Side-chain changes in a minibinder against a Terriglobus response regulator

The target is a response regulator receiver domain-containing protein from Terriglobus.

Target sequence: MSILRLDGDSAFPPPPHDAVAQFSERSAPRRRRVLVVDDERLITDTVVQILNIHGYDAFGAYSANEAMKLAENFHPDFLLSDVMMPGTNGIELAVAVQEMLPTVQVLLFSGQAGTSQLIENRNLPFALEAKPIHPDKLIKTLENLGRRRR

Starting binder sequence: NSSSNSSSSKDEKLYAVLMLLYMFLSGGGKKPLTKKEFKEIFKKSKSARELFKLLRKKFKDDKEYESYYEEVDKMNDEDFEEAYEILKKIIKRQ

Backbone model:
Amino acid sequence: MSILRLDGDSAFPPPPHDAVAQFSERSAPRRRRVLVVDDERLITDTVVQILNIHGYDAFGAYSANEAMKLAENFHPDFLLSDVMMPGTNGIELAVAVQEMLPTVQVLLFSGQAGTSQLIENRNLPFALEAKPIHPDKLIKTLENLGRRRR
Amino acid sequence: NSSSNSSSSKDEKLYAVLMLLYMFLSGGGKKPLTKKEFKEIFKKSKSARELFKLLRKKFKDDKEYESYYEEVDKMNDEDFEEAYEILKKIIKRQ
């Protein structure tokens, strides 16, 4: 079965068919790409490894500047960012990345009360989770965000 | 099927290790481990098992971590050393 938007693997009716399957240097859908952003390097790198073993293609950045540079070249499907970072915060980072990559799905993490209201008051389309987020919940949240594209 | 099952089981064990590390560092327990404290404990350890024994001793009264310690206790030495190599790469980049 080939689908076009999943890299052509599931959205189309299967033909009778296998002649189509064999043109496939695109034999597997690409893994969903995740840019993880947190100025705490150990946390960032640990989350990247967790995501990689769950079938994502994850890269870490440790500042908003670094994240912007990676997003330009990496073209992530998901941006996972801490809100509180030195310099440009994660909300402003997410706005900038979404302007560059309008289809990116954003998940923000905050330990501060009131972050949810800031996002709501600006009508920003960003999901928000309280820190610390259990990794099982992180994975489920990403699966749910990805499902909105089907 | 058996290779799929094997791979799944190994990933579950690696996940338990990474998840414990994340929870120690991010404050998922009652008292988050500082980066300095973690590096001190890491330098004292001679293996992944020793590292997690030292971390466990520091947080022994935190029952939120109990199921993860149980999963780590089931790991054989080969699985531990593989997870430890990943931890070393993460720590070396600091």
């Amino acid at each position: 079965m080939s689908i076009l938007r999943l890299d052509g693997d599931s959205a189309f009716p299967p033909p009778p068919h296998d002649a189509v399957a064999q043109f496939s240097e695109r034999s597997a859908p690409r893994r969903r790409r995740v840019l993880v952003v947190d100025d705490e390097r150990l946390i960032t790198d640990t989350v990247v490894q967790i995501l990689n073993i769950h079938g994502y293609d994850a890269f870490g950045a440790y500042s908003a500047n670094e994240a912007m540079k990676l997003a330009e070249n990496f073209h992530p499907d998901f941006l996972l960012s801490d809100v509180m970072m030195p310099g440009t915060n994660g909300i402003e980072l997410a706005v900038a990345v979404q302007e560059m990559l309008p289809t990116v799905q954003v998940l923000l993490f905050s330990g501060q009360a009131g972050t949810s209201q800031l996002i709501e008051n600006r009508n920003l389309p960003f999901a928000l989770e309280a820190k610390p987020i259990h990794p099982d919940k992180l994975i489920k949240t990403l699966e749910n965000l990805g499902r909105r594209r089907r | 099927n058996s290779s799929s099952n094997s791979s799944s089981s190994k990933d579950e064990k690696l996940y338990a290790v990474l998840m414990l590390l994340y929870m120690f560092l991010s404050g998922g327990g009652k008292k988050p481990l500082t980066k300095k404290e973690f590096k001190e404990i890491f330098k004292k350890s001679k293996s992944a098992r020793e590292l997690f024994k030292l971390l466990r001793k520091k947080f022994k009264d935190d029952k939120e971590y109990e199921s993860y310690y149980e999963e780590v206790d089931k790991m054989n030495d080969e699985d531990f050393e593989e997870a430890y190599e990943i931890l070393k790469k993460i720590i070396k980049r600091q």

Every structure and binding outcome described here is computed, not measured.

Step 1. The starting binder, the first incumbent, receives Val17Ala and Met23Trp, both in helix 1. Val17 has no steady target contact, and Met23 grazes target Pro135. The variant is predicted to engage the target far less tightly than the incumbent. No reliable pose emerges, so the effects of the smaller and the bulkier side chain cannot be separated.

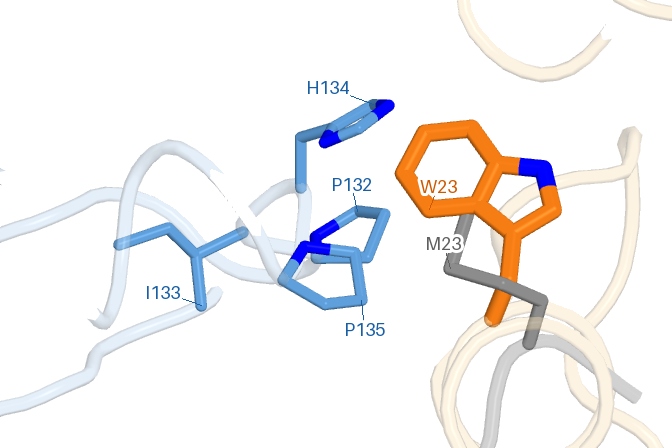
Met23Trp beside target Pro132 to Pro135, with the old side chain gray, the new one orange and target residues blue. Throughout, dashed lines are the polar contacts of just the one model drawn; the text counts only contacts that most of the models share.

Step 2. The changes are Leu18Met, Lys35Leu and Gln94Thr. Leu18 rests on target Thr46, Gln49 and Ile50, while Lys35 brushes target Leu42. The terminal Gln94 lies against target Arg41 and Leu42, hydrogen-bonding to the latter's backbone. Binding is expected to fall sharply, and the model finds no convincing placement. Disturbing two established contact sites together may be responsible.

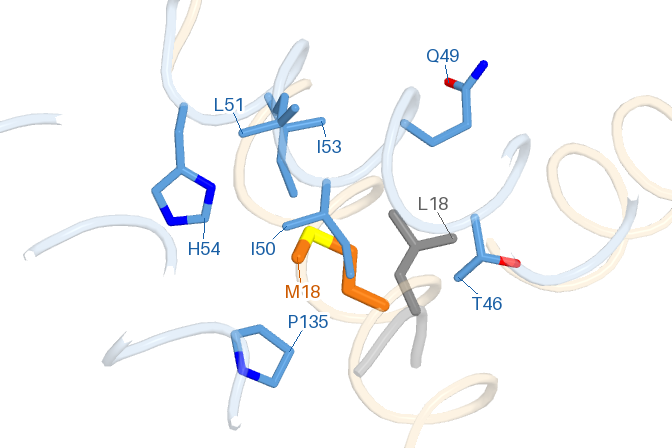
Leu18Met, overlaid on the earlier pose, near target Thr46, Gln49 and Ile50.

Step 3. Leu14Ser, Tyr15Gln and Leu18His alter helix 1. Leu14 touches target Ile53, and Leu18 covers target Thr46, Gln49 and Ile50. Tyr15 spans target Ile50, Ile53, His54, Pro135 and Asp136, hydrogen-bonding to the last. In prediction, this set greatly underperforms the incumbent and has no dependable pose. More polar side chains probably make poor partners for the target's isoleucines.

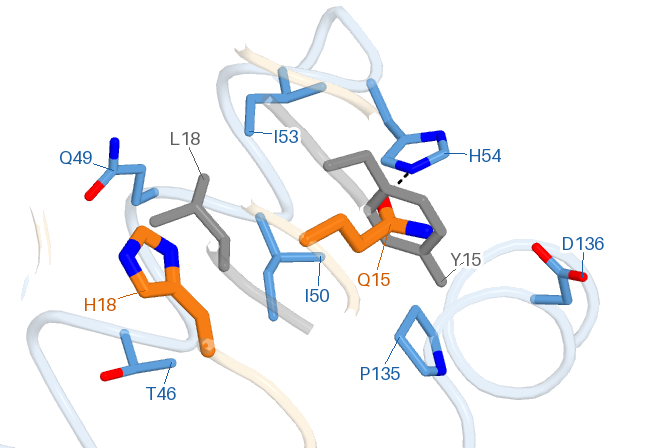
Tyr15Gln and Leu18His near target Thr46, Ile50, Ile53 and Asp136.

Step 4. Gly28Gln replaces a loop glycine that skims target Pro132, and Ile86Tyr replaces a helix 5 residue touching target Gln49. Modelling suggests much poorer binding, with the placement uncertain. Lost loop flexibility or crowding by the tyrosine could each contribute.

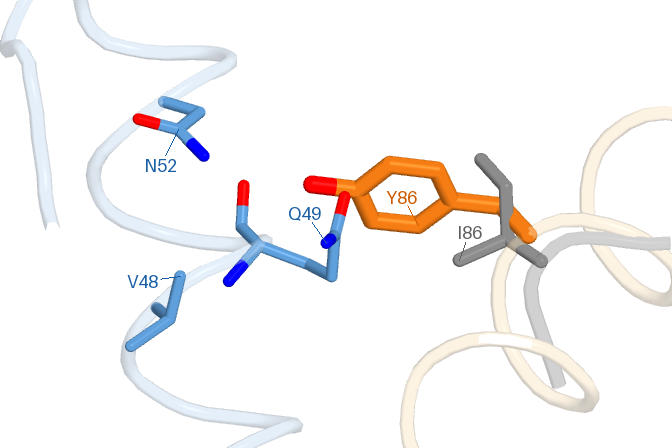
Ile86Tyr, overlaid on the earlier pose, near target Val48, Gln49 and Asn52.

Step 5. Tyr22Leu is paired with Arg93His. Tyr22 sits against target Ile43, Val47 and Pro135 and hydrogen-bonds to the Ile133 backbone. Arg93 forms a salt bridge with target Asp45 and a hydrogen bond with target Tyr62. The pair seems to diminish predicted affinity greatly. Both changes could remove polar links, but without a credible pose the cause remains open.

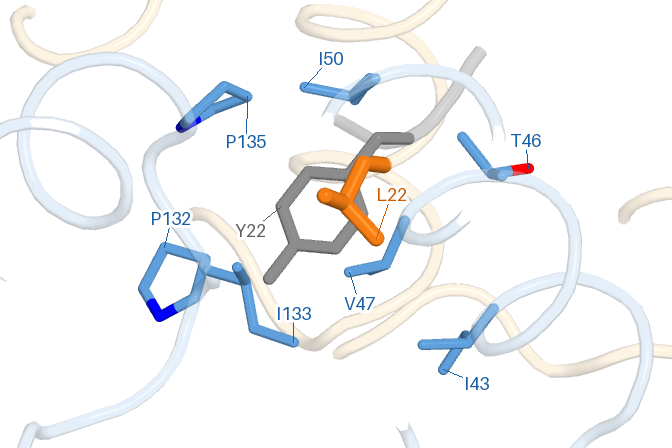
Tyr22Leu near target Ile43, Val47, Ile133 and Pro135.

Step 6. Leu25Asp changes a helix 1 residue resting on target Leu42. The computed effect is unfavorable for binding, and no pose is well supported. A carboxylate against leucine would shed water without gaining a polar partner, which suggests that this site needs a nonpolar side chain.

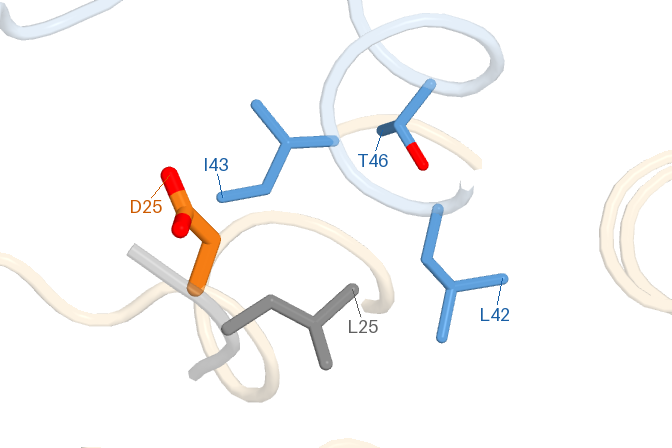
Leu25Asp, overlaid on the earlier pose, near target Leu42, Ile43 and Thr46.

Step 7. Tyr15Ala, Tyr22Leu and Ile90Leu come together. The binder's tyrosines flank target Pro135 and hydrogen-bond to target Asp136 and Ile133, respectively, while Ile90 touches target Leu42, Asp45 and Gln49. This binder is predicted to hold the target less tightly than the incumbent, and its position is unresolved. Losing both rings may leave too little contact in this background.

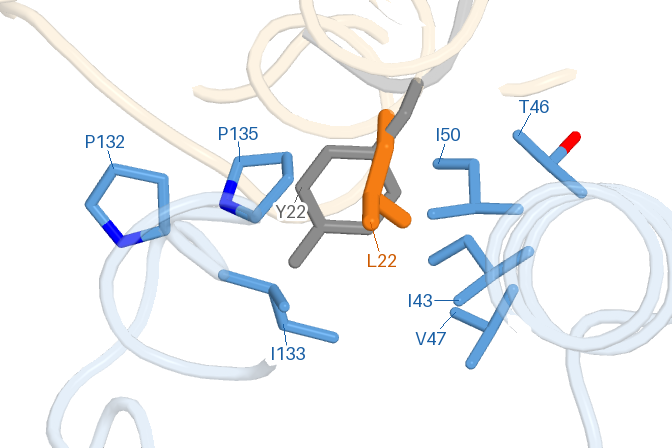
Tyr22Leu near target Val47, Ile50, Ile133 and Pro135.

Step 8. Met19Lys accompanies Ile90Leu. Met19 lies on target His134 and Pro135, and Ile90 on target Leu42, Asp45 and Gln49. Binding is expected to increase, and this variant becomes the incumbent. Lys19 keeps the Pro135 contact and forms a salt bridge with target Asp136, while Leu90 retains the isoleucine's partners. Binder Met23 gains target His134, although Tyr22 loses its hydrogen bond. The charge pair is a plausible cause, but neither change is isolated.

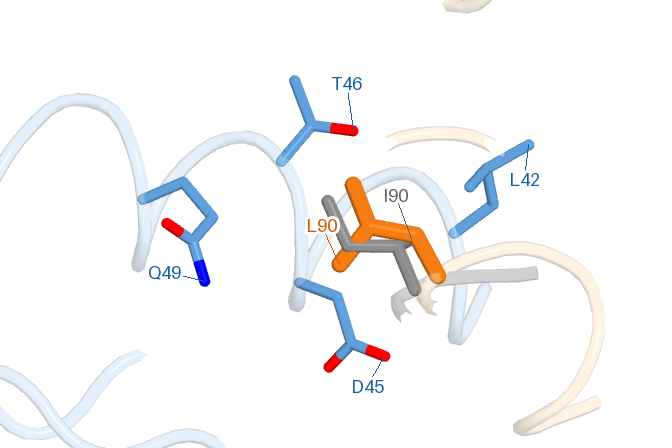
Ile90Leu near target Leu42, Asp45, Thr46 and Gln49.

Step 9. Tyr22Leu is made alone, where the tyrosine now touches target Ile43, Val47, Ile133 and Pro135. The variant is predicted to outperform the incumbent and replaces it. Leu22 gives up Ile43 but adds target Thr46 and Ile50. Binder Ser26 now hydrogen-bonds to the target's Ile133 backbone, and binder Glu64 reaches target Pro132. Leucine probably fits this nonpolar hollow better and lets the serine approach. The same change accompanied losses in steps 5 and 7, so its value may depend on the other residues present.

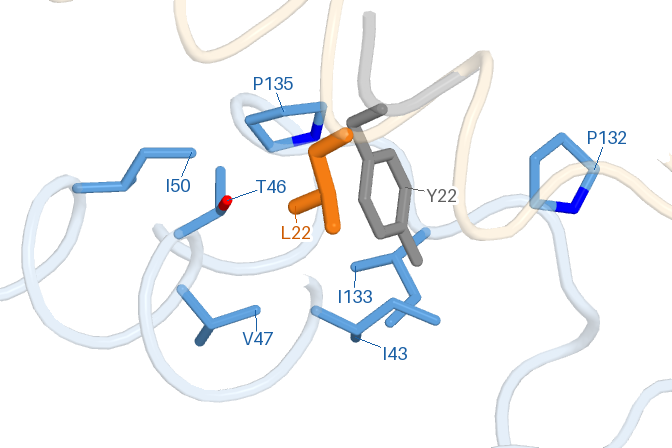
Tyr22Leu near target Thr46, Val47, Ile50, Ile133 and Pro135.

Step 10. Asp11Lys is combined with Tyr68Phe. Asp11 grazes target Ile53, while Tyr68, in helix 4, touches target Pro135 and hydrogen-bonds to target His134. Modelling suggests much poorer binding. Lys11 still only grazes Ile53, and Phe68 has no steady target contact. The missing hydroxyl may have anchored the ring, although the pairing leaves this unproven.

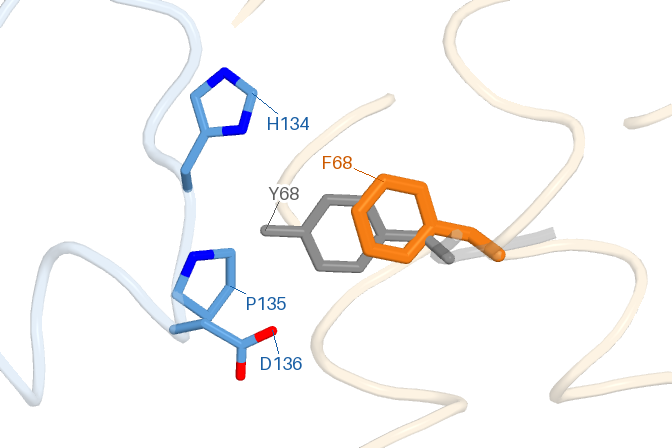
Tyr68Phe beside target His134, Pro135 and Asp136.

Step 11. Ser26Ala changes a residue that nestles against target Pro132 and Ile133 and hydrogen-bonds to the latter's backbone. It seems to diminish predicted affinity. Ala26 only brushes the target, the hydrogen bond disappears, and binder Glu64 leaves target Pro132. The serine hydroxyl probably fastens helix 1 to this target loop.

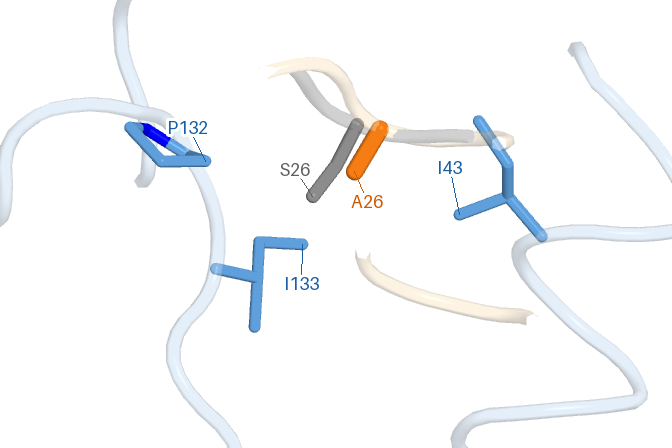
Ser26Ala near target Ile43, Pro132 and Ile133.

Step 12. The changes are Tyr15Ala, Glu64Ala and Arg93Lys. Tyr15 touches target Ile50, His54 and Pro135 and hydrogen-bonds to Asp136. Glu64 meets target Pro132 and hydrogen-bonds to His134, while Arg93 now only skims target Arg5 and Asp45. The computed effect is favorable, making this the incumbent. Ala15 touches target Ile53, whereas Ala64 and Lys93 make little or no contact. Binder Lys19 gains target Ile50 and a hydrogen bond to His54, and binder Tyr68 bonds to the target's Asp136 backbone. Removing the ring may make room for Lys19, which step 7 lacked, but credit cannot be assigned to one change.

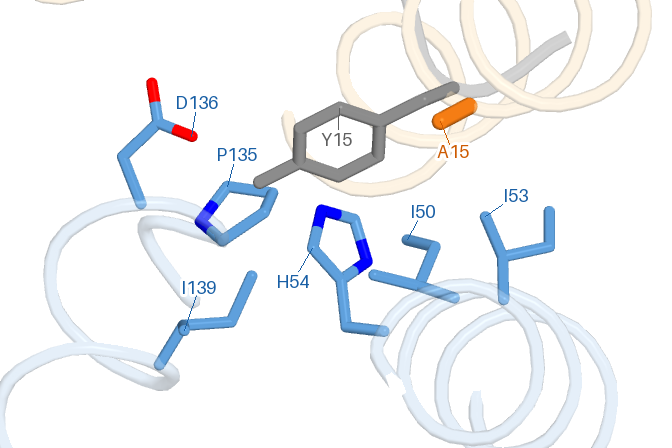
Tyr15Ala near target Ile50, Ile53, His54 and Asp136.

Step 13. Lys10Arg, Tyr68Phe and Leu90Ile are applied together. Lys10 has no steady target contact, and Leu90 touches target Gln49. Tyr68 lies on target Pro135 and Asp136, hydrogen-bonding to the latter's backbone. The variant is predicted to engage the target far less tightly, with no trustworthy pose. The lost hydroxyl is again a suspect, though the other changes may contribute.

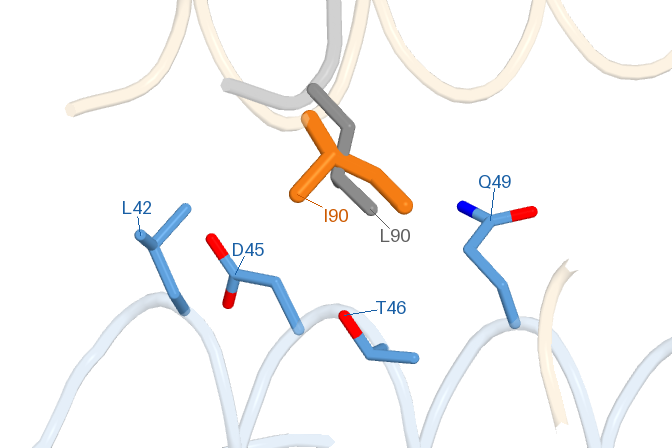
Leu90Ile near target Leu42, Asp45, Thr46 and Gln49.

Step 14. Met23Trp, Ser26Gln and Met75Tyr are introduced. Met23 covers target Pro132, His134 and Pro135, Ser26 holds target Pro132 and Ile133, and Met75 has no steady partner. Binding is expected to decrease. Trp23 loses Pro135, Gln26 keeps the backbone hydrogen bond but packs only against Pro132, and Tyr75 finds no partner. Binder Ala15, Leu22 and Leu90 also lose contacts, suggesting that added bulk unsettles the fit.

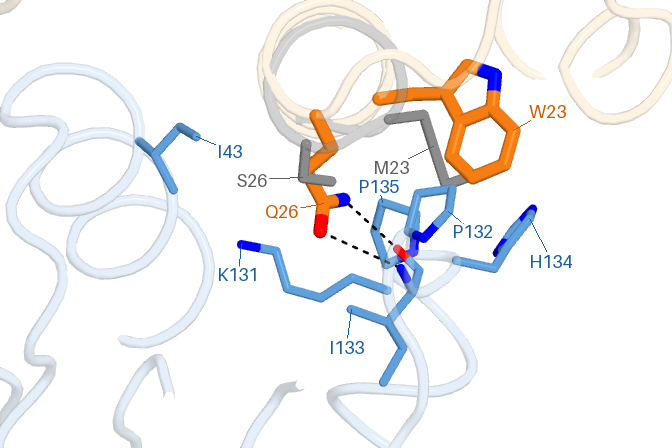
Met23Trp and Ser26Gln beside target Lys131 to Pro135.

Step 15. Asp11Lys and Lys35Ala change residues that graze target Ile53 and Glu40, respectively. In prediction, the pair underperforms the incumbent. Lys11 packs more closely against Ile53, and Ala35 still brushes Glu40. Lost attraction to that glutamate is possible, but the contacts do not explain the result.

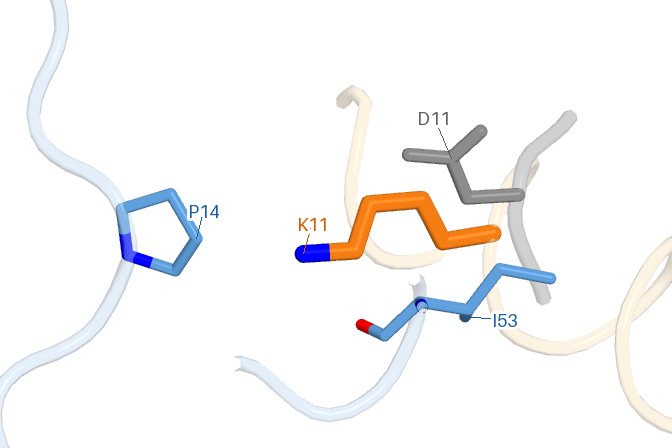
Asp11Lys near target Pro14 and Ile53.

Step 16. Met23Trp is made alone, where methionine lies across target Pro132, His134 and Pro135. Modelling suggests poorer binding. Trp23 trades Pro135 for Ile133, and binder Leu90 loses target Gln49. A rigid indole probably follows this loop less well than flexible methionine does.

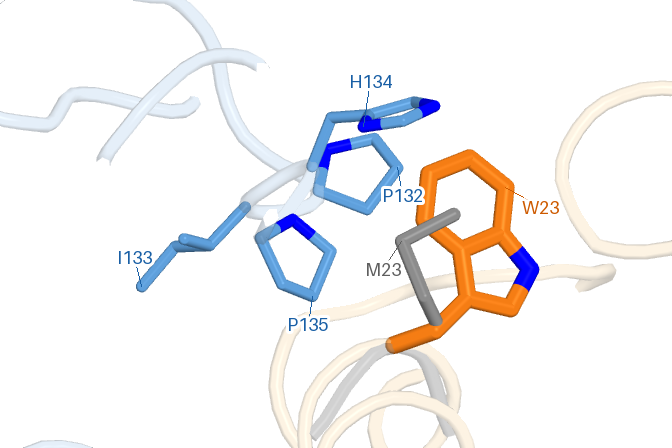
Met23Trp beside target Pro132, Ile133, His134 and Pro135.

Step 17. Met23Trp is paired with Tyr68Phe. Met23 covers target Pro132, His134 and Pro135, while Tyr68 touches target Pro135 and hydrogen-bonds to the Asp136 backbone. The pair seems to diminish predicted affinity greatly. Trp23 sits as in step 16, Phe68 retains only Pro135, and binder Lys19 loses its bond to target His54. Since tryptophan alone costs less, the further loss points to the missing tyrosine hydroxyl.

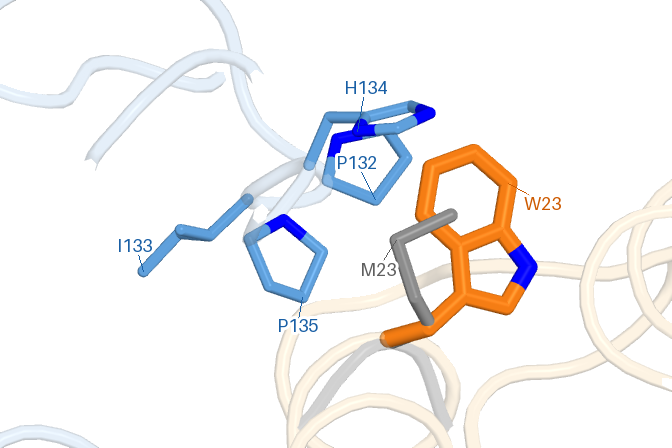
Met23Trp near target Pro132 to Pro135.

The best design is that of step 12, carrying Tyr15Ala, Met19Lys, Tyr22Leu, Glu64Ala, Ile90Leu and Arg93Lys. It is predicted to bind far better than the starting binder, with a confidently modelled interface.

Final binder sequence: NSSSNSSSSKDEKLAAVLKLLLMFLSGGGKKPLTKKEFKEIFKKSKSARELFKLLRKKFKDDKAYESYYEEVDKMNDEDFEEAYEILKKLIKKQ

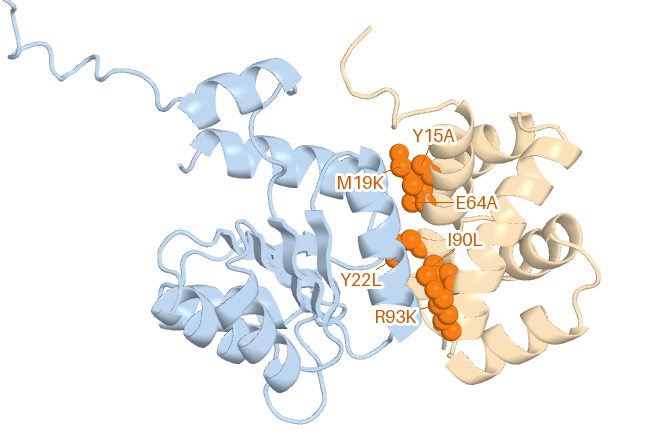
The final complex, with the target pale blue, the binder pale orange and side chains that differ from the start as orange spheres.

The predictions favor a largely nonpolar face against the target helix running from Arg41 to His54. Binder Leu14 and Ala15 meet target Ile53, Leu18 covers Thr46 and Ile50, and Leu22 fits among Val47, Ile50, Ile133 and Pro135. Binder Leu25, Phe38, Ile91 and Gln94 surround target Leu42, and Leu90 touches Gln49. Several of these positions are supported only by modelled contacts or combined changes.

Along the target's Pro132 to Asp136 segment, the predictions favor flexible Met23 and well-placed polar groups on the binder. Ser26 and Tyr68 supply hydroxyls to the backbone of target Ile133 and Asp136, while Lys19 links target Asp136 and His54. They disfavor a negative charge at binder position 25, tryptophan at 23 and loss of either hydroxyl. The smaller residues at 15 and 22 appear in improved designs only once Lys19 and Leu90 are present, so their benefit should not be assumed in another background.